Designing a minibinder against an EVE domain-containing protein from Actinomycetes

Target sequence: MPAVLTTYNAVTNDAQANLRWGIRKGRWGLPRLPINSDTGTNFSWHILGTKAKGLPHGPRAQRDIWVTGNIDLHLFKVTTPLQKYDEPFWPDEVAAGKVIYPYRFDIELVSQAAQIPTAFDDPIPERLSNGIRVGATGGPSIVSVSETQLEDLLAFMRRNNQ

Starting binder sequence: MSDSEPNVETVEEAVELLKAALEELEKPDADTSDAEEVMRFVADVFEKLGGAGEFMRDTAEDLGDGEVKVQFVIDYLRAIIDAMQ

Predicted complex (target, then binder):
Amino acid sequence: MPAVLTTYNAVTNDAQANLRWGIRKGRWGLPRLPINSDTGTNFSWHILGTKAKGLPHGPRAQRDIWVTGNIDLHLFKVTTPLQKYDEPFWPDEVAAGKVIYPYRFDIELVSQAAQIPTAFDDPIPERLSNGIRVGATGGPSIVSVSETQLEDLLAFMRRNNQ
Amino acid sequence: MSDSEPNVETVEEAVELLKAALEELEKPDADTSDAEEVMRFVADVFEKLGGAGEFMRDTAEDLGDGEVKVQFVIDYLRAIIDAMQ
Repeated sequence: MPAVLTTYNAVTNDAQANLRWGIRKGRWGLPRLPINSDTGTNFSWHILGTKAKGLPHGPRAQRDIWVTGNIDLHLFKVTTPLQKYDEPFWPDEVAAGKVIYPYRFDIELVSQAAQIPTAFDDPIPERLSNGIRVGATGGPSIVSVSETQLEDLLAFMRRNNQ
Repeated sequence: MSDSEPNVETVEEAVELLKAALEELEKPDADTSDAEEVMRFVADVFEKLGGAGEFMRDTAEDLGDGEVKVQFVIDYLRAIIDAMQ
């Protein structure tokens, strides 16, 4: 069954610049290992949810992804295993002169969809929508899906392109 | 004869505790204190594994204070349990 890394970022100036940089350079990075992974873990896909912060503080603001609003989705094909790096790469890392996202993998953007309701009723597989919600909260964010569920996601994103 | 304690077993034990907490919360007259305690413990386990536990810990506090809907916590625990399967 294909493994999918599901993550969420609030949209900030730094996060948007980092996203553009990562797409252009073909690499993404995490500040911490997903708790259900190790260095060297393989996954075939990465789905990234993005949303402007609804509230200014901590985990109560993050509950917004569970209840209301829309998110943008980016789907990446992953081409390398998760590895640890010790050099700055993203604009915020270079500006700060330090590594913030040491756990990295190479990506190719396959599809994106804008303004998707957070409910993900149909045809988004429930496991993927749960993975994004869990990923937004720092929980286990590598989930396995069937080939049919992945095809359903791709068809959904194609219908909701941009 | 040496033993090593794999991290995967620790995560699986934490998930079983979350399943028990979820069952308790799903009862009509649920006492939230047991679920709050379990969630605080599992938040510590997530942090020991290198993850982030602050969301779960703060949600547990709000559950105990009545500052979050019990149904939100049910949905949250279900999503974690599903992701670990």

All structures and effects described here are computed predictions, not measurements.

1. What happens when the binder takes two edits in its fourth helix, A to V at position 79 and I to A at position 80? The pair is predicted to be deleterious relative to the starting design, our first reference. There, A79 rests against the target's W66 and N130, and I80 against its P140. The mutant has no reliable docked position. Crowding at 79 or lost nonpolar contact at 80 could each be responsible.

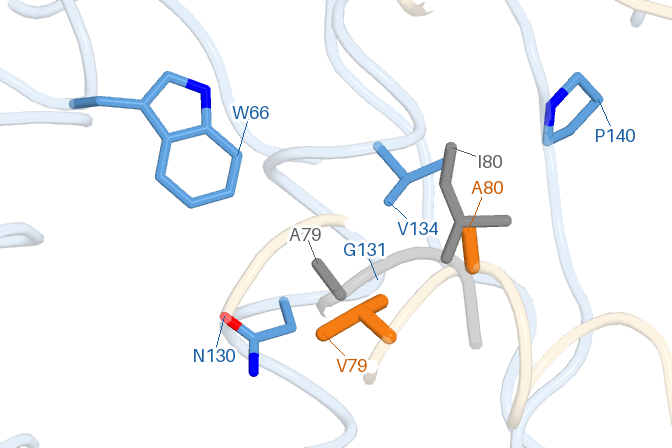
A to V at position 79 and I to A at position 80 near target W66, N130 and P140, with old side chains gray, new ones orange and target residues blue. These views use one predicted model apiece and draw its polar contacts as dashes; the discussion ignores those that don't recur across predictions.

2. What does A to V at position 79 do alone? Computed binding goes down, and again the complex cannot be placed with confidence. This edit therefore needs no help from the one at 80 to do harm. Valine branches close to the backbone, and may not fit beside the target's W66 and N130 as this reference sits.

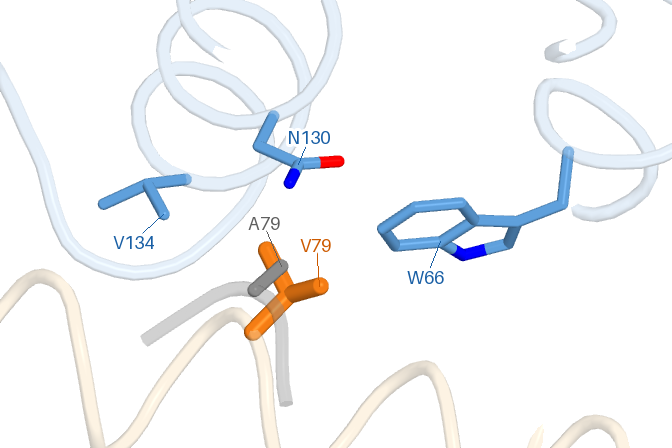
A to V at position 79, with target W66, N130 and V134.

3. How does the same helix respond to I to E at position 80 with D to N at position 82? Predicted affinity falls, and the binding arrangement becomes uncertain. The first edit puts a charge where isoleucine touched the target's P140. The second neutralizes an aspartate that formed a salt bridge with target R127 and a hydrogen bond to N130. Either could be costly, and this mutant cannot separate them.

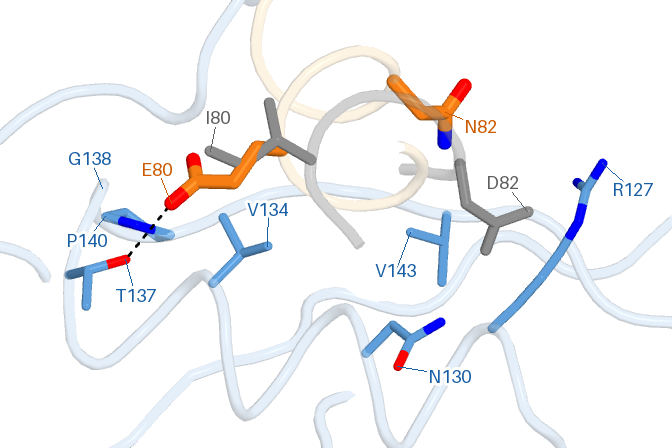
I to E at position 80 and D to N at position 82, with target R127, N130 and P140.

4. What about M to E at position 84, near the binder's C terminus? The edit is predicted to be deleterious. M84 lies against the target's N36 and P140, whereas the mutant finds no dependable pose. A flexible, nonpolar methionine plausibly suits that surface better than a carboxylate, which is costly to shield from water.

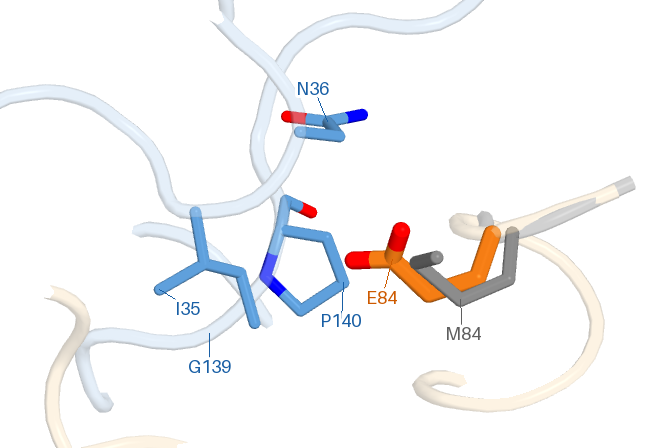
M to E at position 84, overlaid on the reference pose, with target I35, N36 and P140.

5. Suppose F to K at position 55, in the third helix, accompanies A to S at position 79: what follows? Computed binding drops, with no convincing complex. In the reference, the F55 ring packs against the target's P59, Q62, R63 and T137. Lysine gives up that broad face and brings positive charge near an arginine. This is a likely liability, although the more polar serine beside target W66 may contribute.

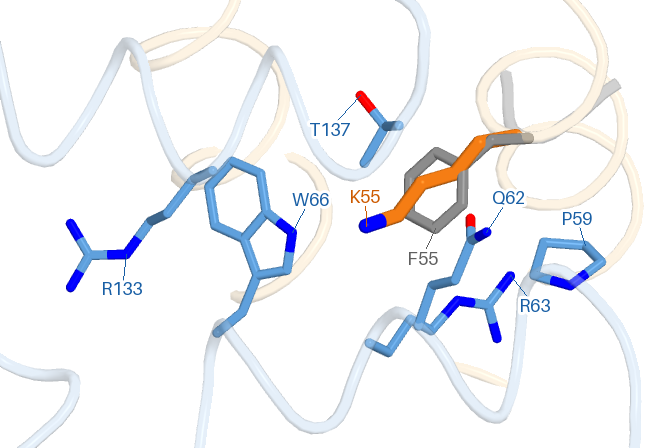
F to K at position 55, overlaid on the reference pose, with target P59, Q62, R63 and T137.

6. What is the effect of A to R at position 52, in a loop, together with D to N at position 82? Predicted affinity falls. A52 only grazes the target's R32, T137 and G138, and the mutant's placement is unreliable. An arginine might be repelled by R32, while asparagine again removes the charge that paired with target R127. Neither edit is tested alone, so the cause stays open.

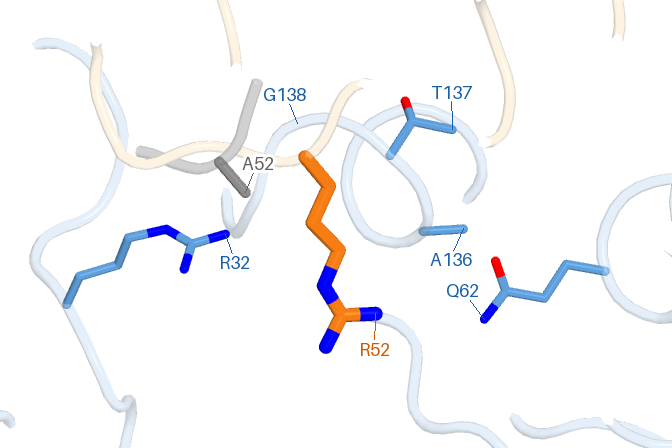
A to R at position 52, with target R32, T137 and G138.

7. How does the binder fare with V to A at loop position 68 and F to A at position 72, in the fourth helix? The combination is predicted to be deleterious, and no trustworthy pose emerges. F72 lies against the target's R63 and W66, while V68 just brushes R63. Shortening both probably strips nonpolar cover from this patch. The reference remains the starting design.

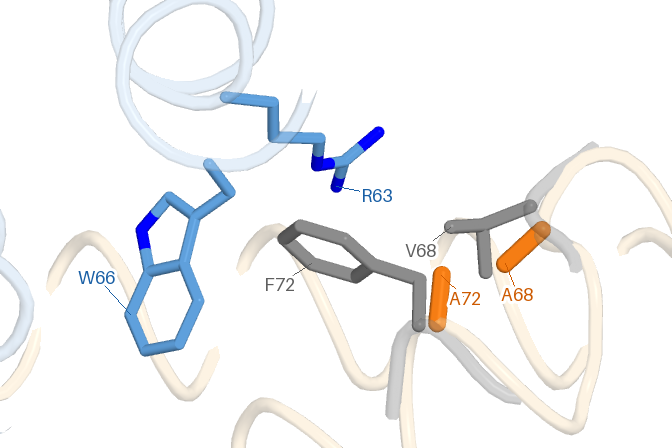
F to A at position 72 and V to A at position 68, overlaid on the reference pose, with target R63 and W66.

8. What does D to Q at position 58, in the third helix, do? It is predicted to be neutral. Glutamine keeps the aspartate's contact with the target's P59 and also reaches R60. Elsewhere, binder V11 meets target N36, but binder T59 loses its hydrogen bond to R63, and I80 and M84 leave target P140. Gains and losses may cancel, and the charge at 58 seems dispensable. The edit is not kept.

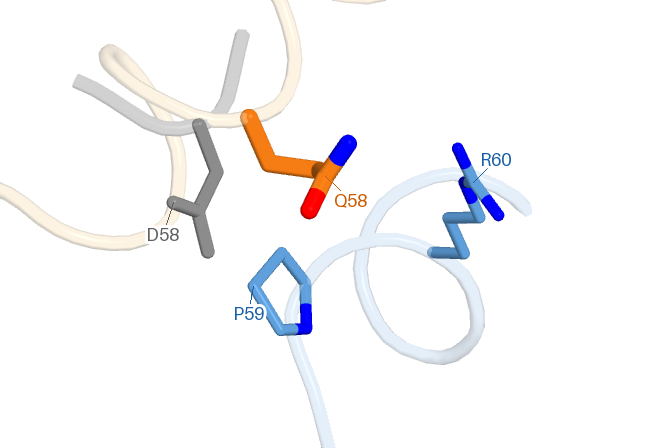
D to Q at position 58, with target P59 and R60.

9. What comes of V to S at position 11, in the first helix, with A to H at position 52? Predicted affinity rises sharply, and this mutant becomes the reference. V11 had no steady partner, but S11 touches the target's N36 and hydrogen-bonds to D38 through both side chain and backbone. Where A52 made only glancing contact, H52 packs against target R32 and G138, hydrogen-bonds to R32, and forms a backbone-to-backbone hydrogen bond with G138. Binder F46 also gains target V134 and G138, and E67 pairs with R60, while I80 and M84 lose P140. The new polar anchors probably seat the binder better, though the two edits must share the credit.

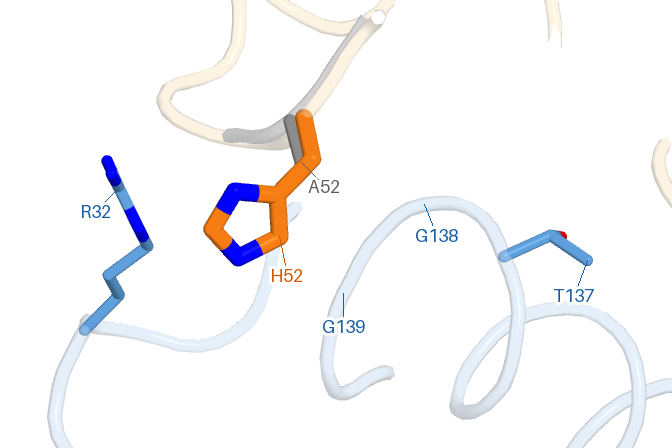
A to H at position 52, with target R32, T137 and G138.

10. On this reference, what is the result of F to Y at position 46, in the second helix, plus A to E at position 79? Computed binding goes down steeply, and the pose is no longer dependable. F46 sits against the target's I35, V134 and G138, a largely nonpolar patch where an added hydroxyl may find no partner. Glutamate puts bulk and charge where A79 touched target N130. Either change could explain the loss.

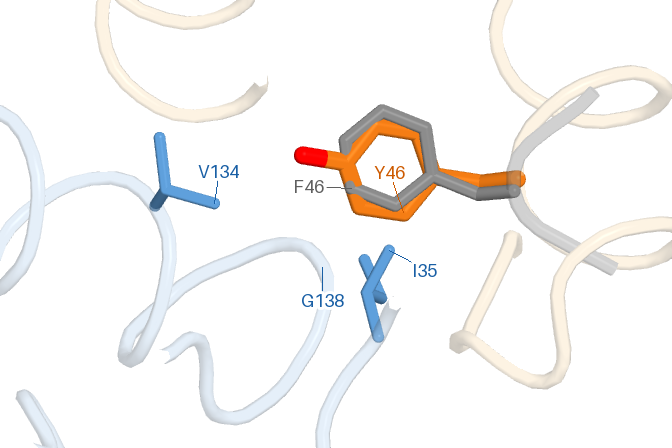
F to Y at position 46, with target I35, V134 and G138.

11. What does A to V at position 79 do now that the binder carries S11 and H52? It is predicted to be beneficial, and is carried into the new reference. A79 touched only the target's N130, whereas V79 reaches W66, N130 and R133, although binder I80 loses contact with target V134. The same edit lowered computed binding in mutant 2. The edits at 11 and 52 may have shifted the binder enough to leave a gap that valine fills.

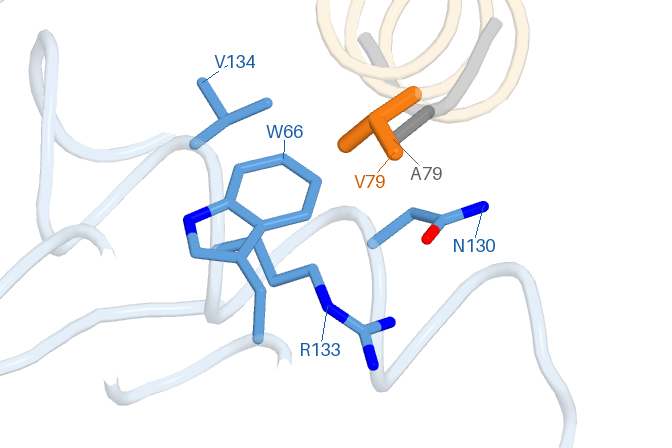
A to V at position 79, with target W66, N130 and R133.

12. What happens with Y to W at position 76, in the fourth helix? Predicted affinity falls a long way. Like tyrosine, tryptophan packs against the target's W66 and T137 and hydrogen-bonds to T137. Binder F72 loses target W66, while I80 regains V134 and the G51 backbone bonds to R32. The larger ring may disturb the surrounding fit, but these contacts do not readily explain so large a loss.

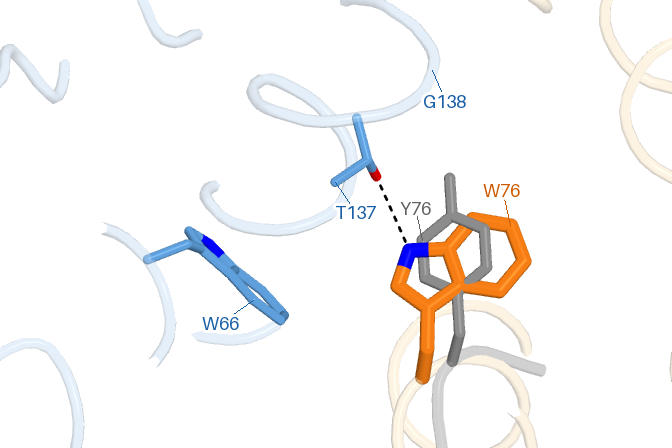
Y to W at position 76, with target W66, T137 and G138.

13. How does V to A at position 68 fare by itself? It is predicted to be strongly deleterious. V68 packs against the target's R63 in this reference, and alanine makes no lasting contact. Binder F72 also loses R63, and the G50 backbone loses its hydrogen bond to target R32. Valine thus appears to support a wider arrangement, perhaps by helping hold the long arginine side chain in place.

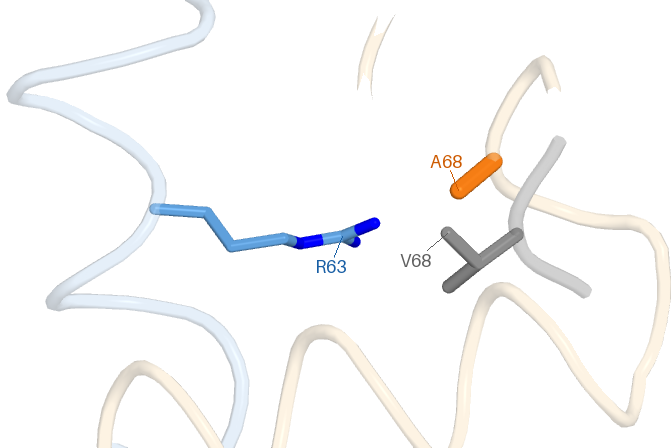
V to A at position 68, with target R63.

14. What follows from E to W at loop position 67 combined with V to F at position 79? Computed binding drops heavily, leaving no credible pose. Tryptophan cannot replace the salt bridge between E67 and the target's R60. Phenylalanine may also be too large for the space valine occupies among target W66, N130 and R133. The share of each edit is unknown.

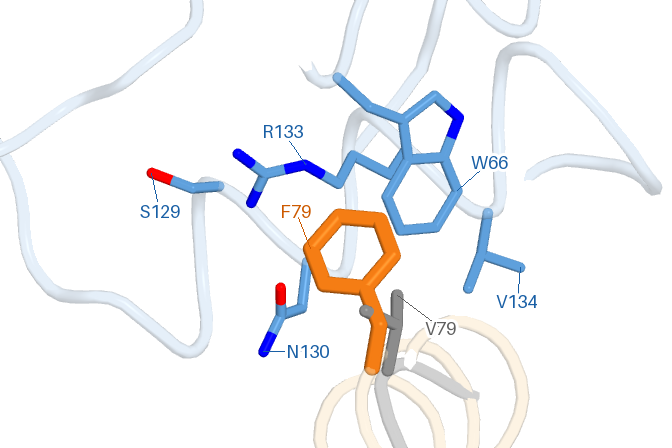
V to F at position 79, overlaid on the reference pose, with target W66, N130 and R133.

15. What about L to D at position 49, in the second helix? Predicted affinity falls sharply. L49 makes a hydrophobic contact with the target's I35, and the mutant cannot be docked with confidence. Aspartate is short, charged and less favorable in a helix, so it probably both spoils that contact and unsettles the local structure.

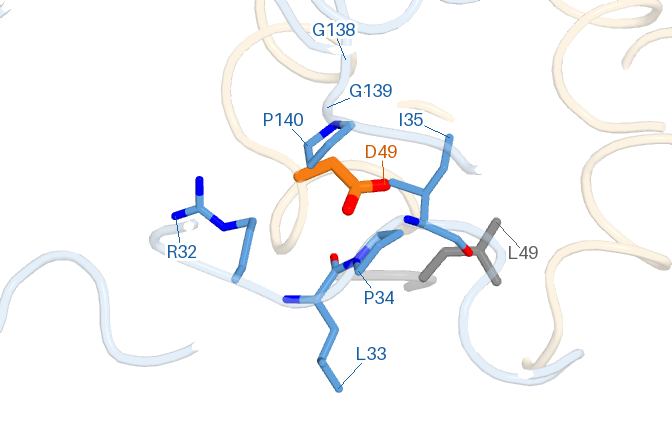
L to D at position 49, overlaid on the reference pose, with target R32, P34 and I35.

16. How does the binder respond to E to Y at position 67 with A to Y at position 83, in the fourth helix? The pair is predicted to be highly deleterious. Y67 has no steady partner, so the salt bridge to the target's R60 is gone. Y83 trades alanine's contact with target N130 for V134, S141 and V143, while binder M84 loses target I35. The new aromatic contacts evidently do not make up for what is lost, though neither edit can be singled out.

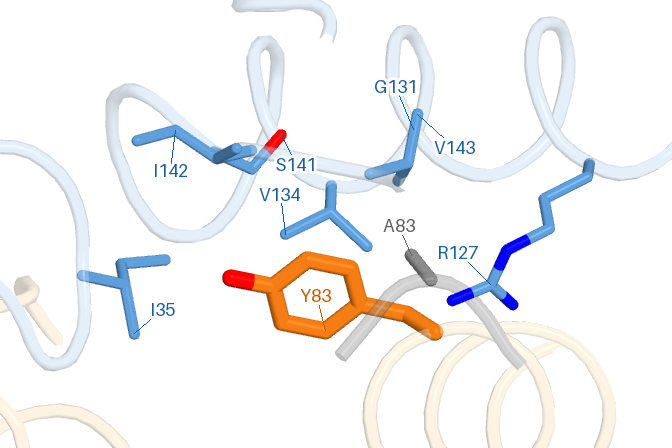
A to Y at position 83, with target V134, S141 and V143.

17. What is the effect of S to A at position 11 together with Y to W at position 76? Computed binding goes down greatly. A11 still touches the target's N36 but loses the hydrogen bonds to D38, while W76 retains tyrosine's partners. Binder V79 gains target F120 and I80 gains V134, but F46 loses V134. Tryptophan alone was already very costly in mutant 12, so this result cannot establish the value of the serine hydroxyl.

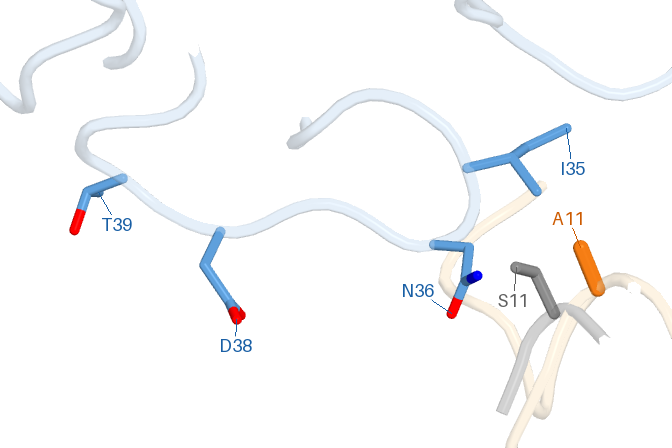
S to A at position 11, with target N36, D38 and T39.

The best design overall is mutant 11, with far higher predicted affinity than the start and a confidently modelled interface. It carries V to S at position 11, A to H at position 52 and A to V at position 79.

Final binder sequence: MSDSEPNVETSEEAVELLKAALEELEKPDADTSDAEEVMRFVADVFEKLGGHGEFMRDTAEDLGDGEVKVQFVIDYLRVIIDAMQ

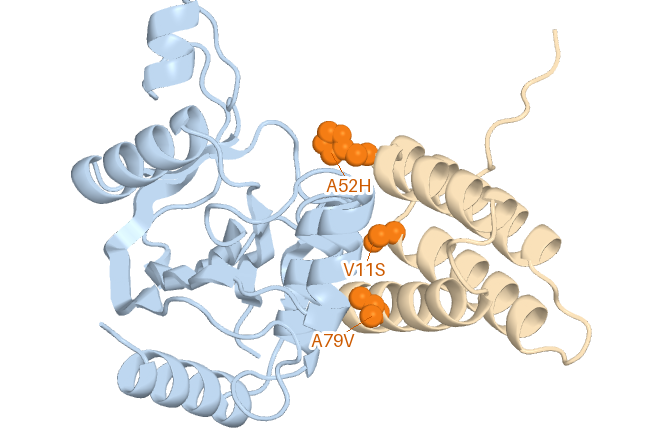
The final complex, with the target pale blue, the binder pale orange and side chains that differ from the start as orange spheres.

For this target, the predictions favor nonpolar packing supported by well-placed polar contacts. Binder F46, L49 and M84 cover target I35. F55, V68 and F72 gather around target R63, and F72, Y76 and V79 lie against W66. Single edits support keeping hydrophobic side chains at 49, 68 and 84, and tyrosine at 76. Valine is favored at 79, but only once S11 and H52 are present.

Among polar positions, the predictions favor a small hydrogen-bond donor at 11 facing target D38, paired with histidine at 52 beside R32 and G138. The best design also keeps acidic D62 and E67 opposite target R63 and R60, and D82 beside R127 and N130, although no mutant isolates their value. Position 58 tolerates glutamine in the starting design.

The predictions argue against acidic residues at 49 or 84, alanine at 68 and tryptophan at 76. Less certainly, because the edits came in pairs, they also disfavor removing the ring at 55 or 72, adding a hydroxyl at 46, losing the charge at 67 or 82, and placing large side chains at 79 or 83.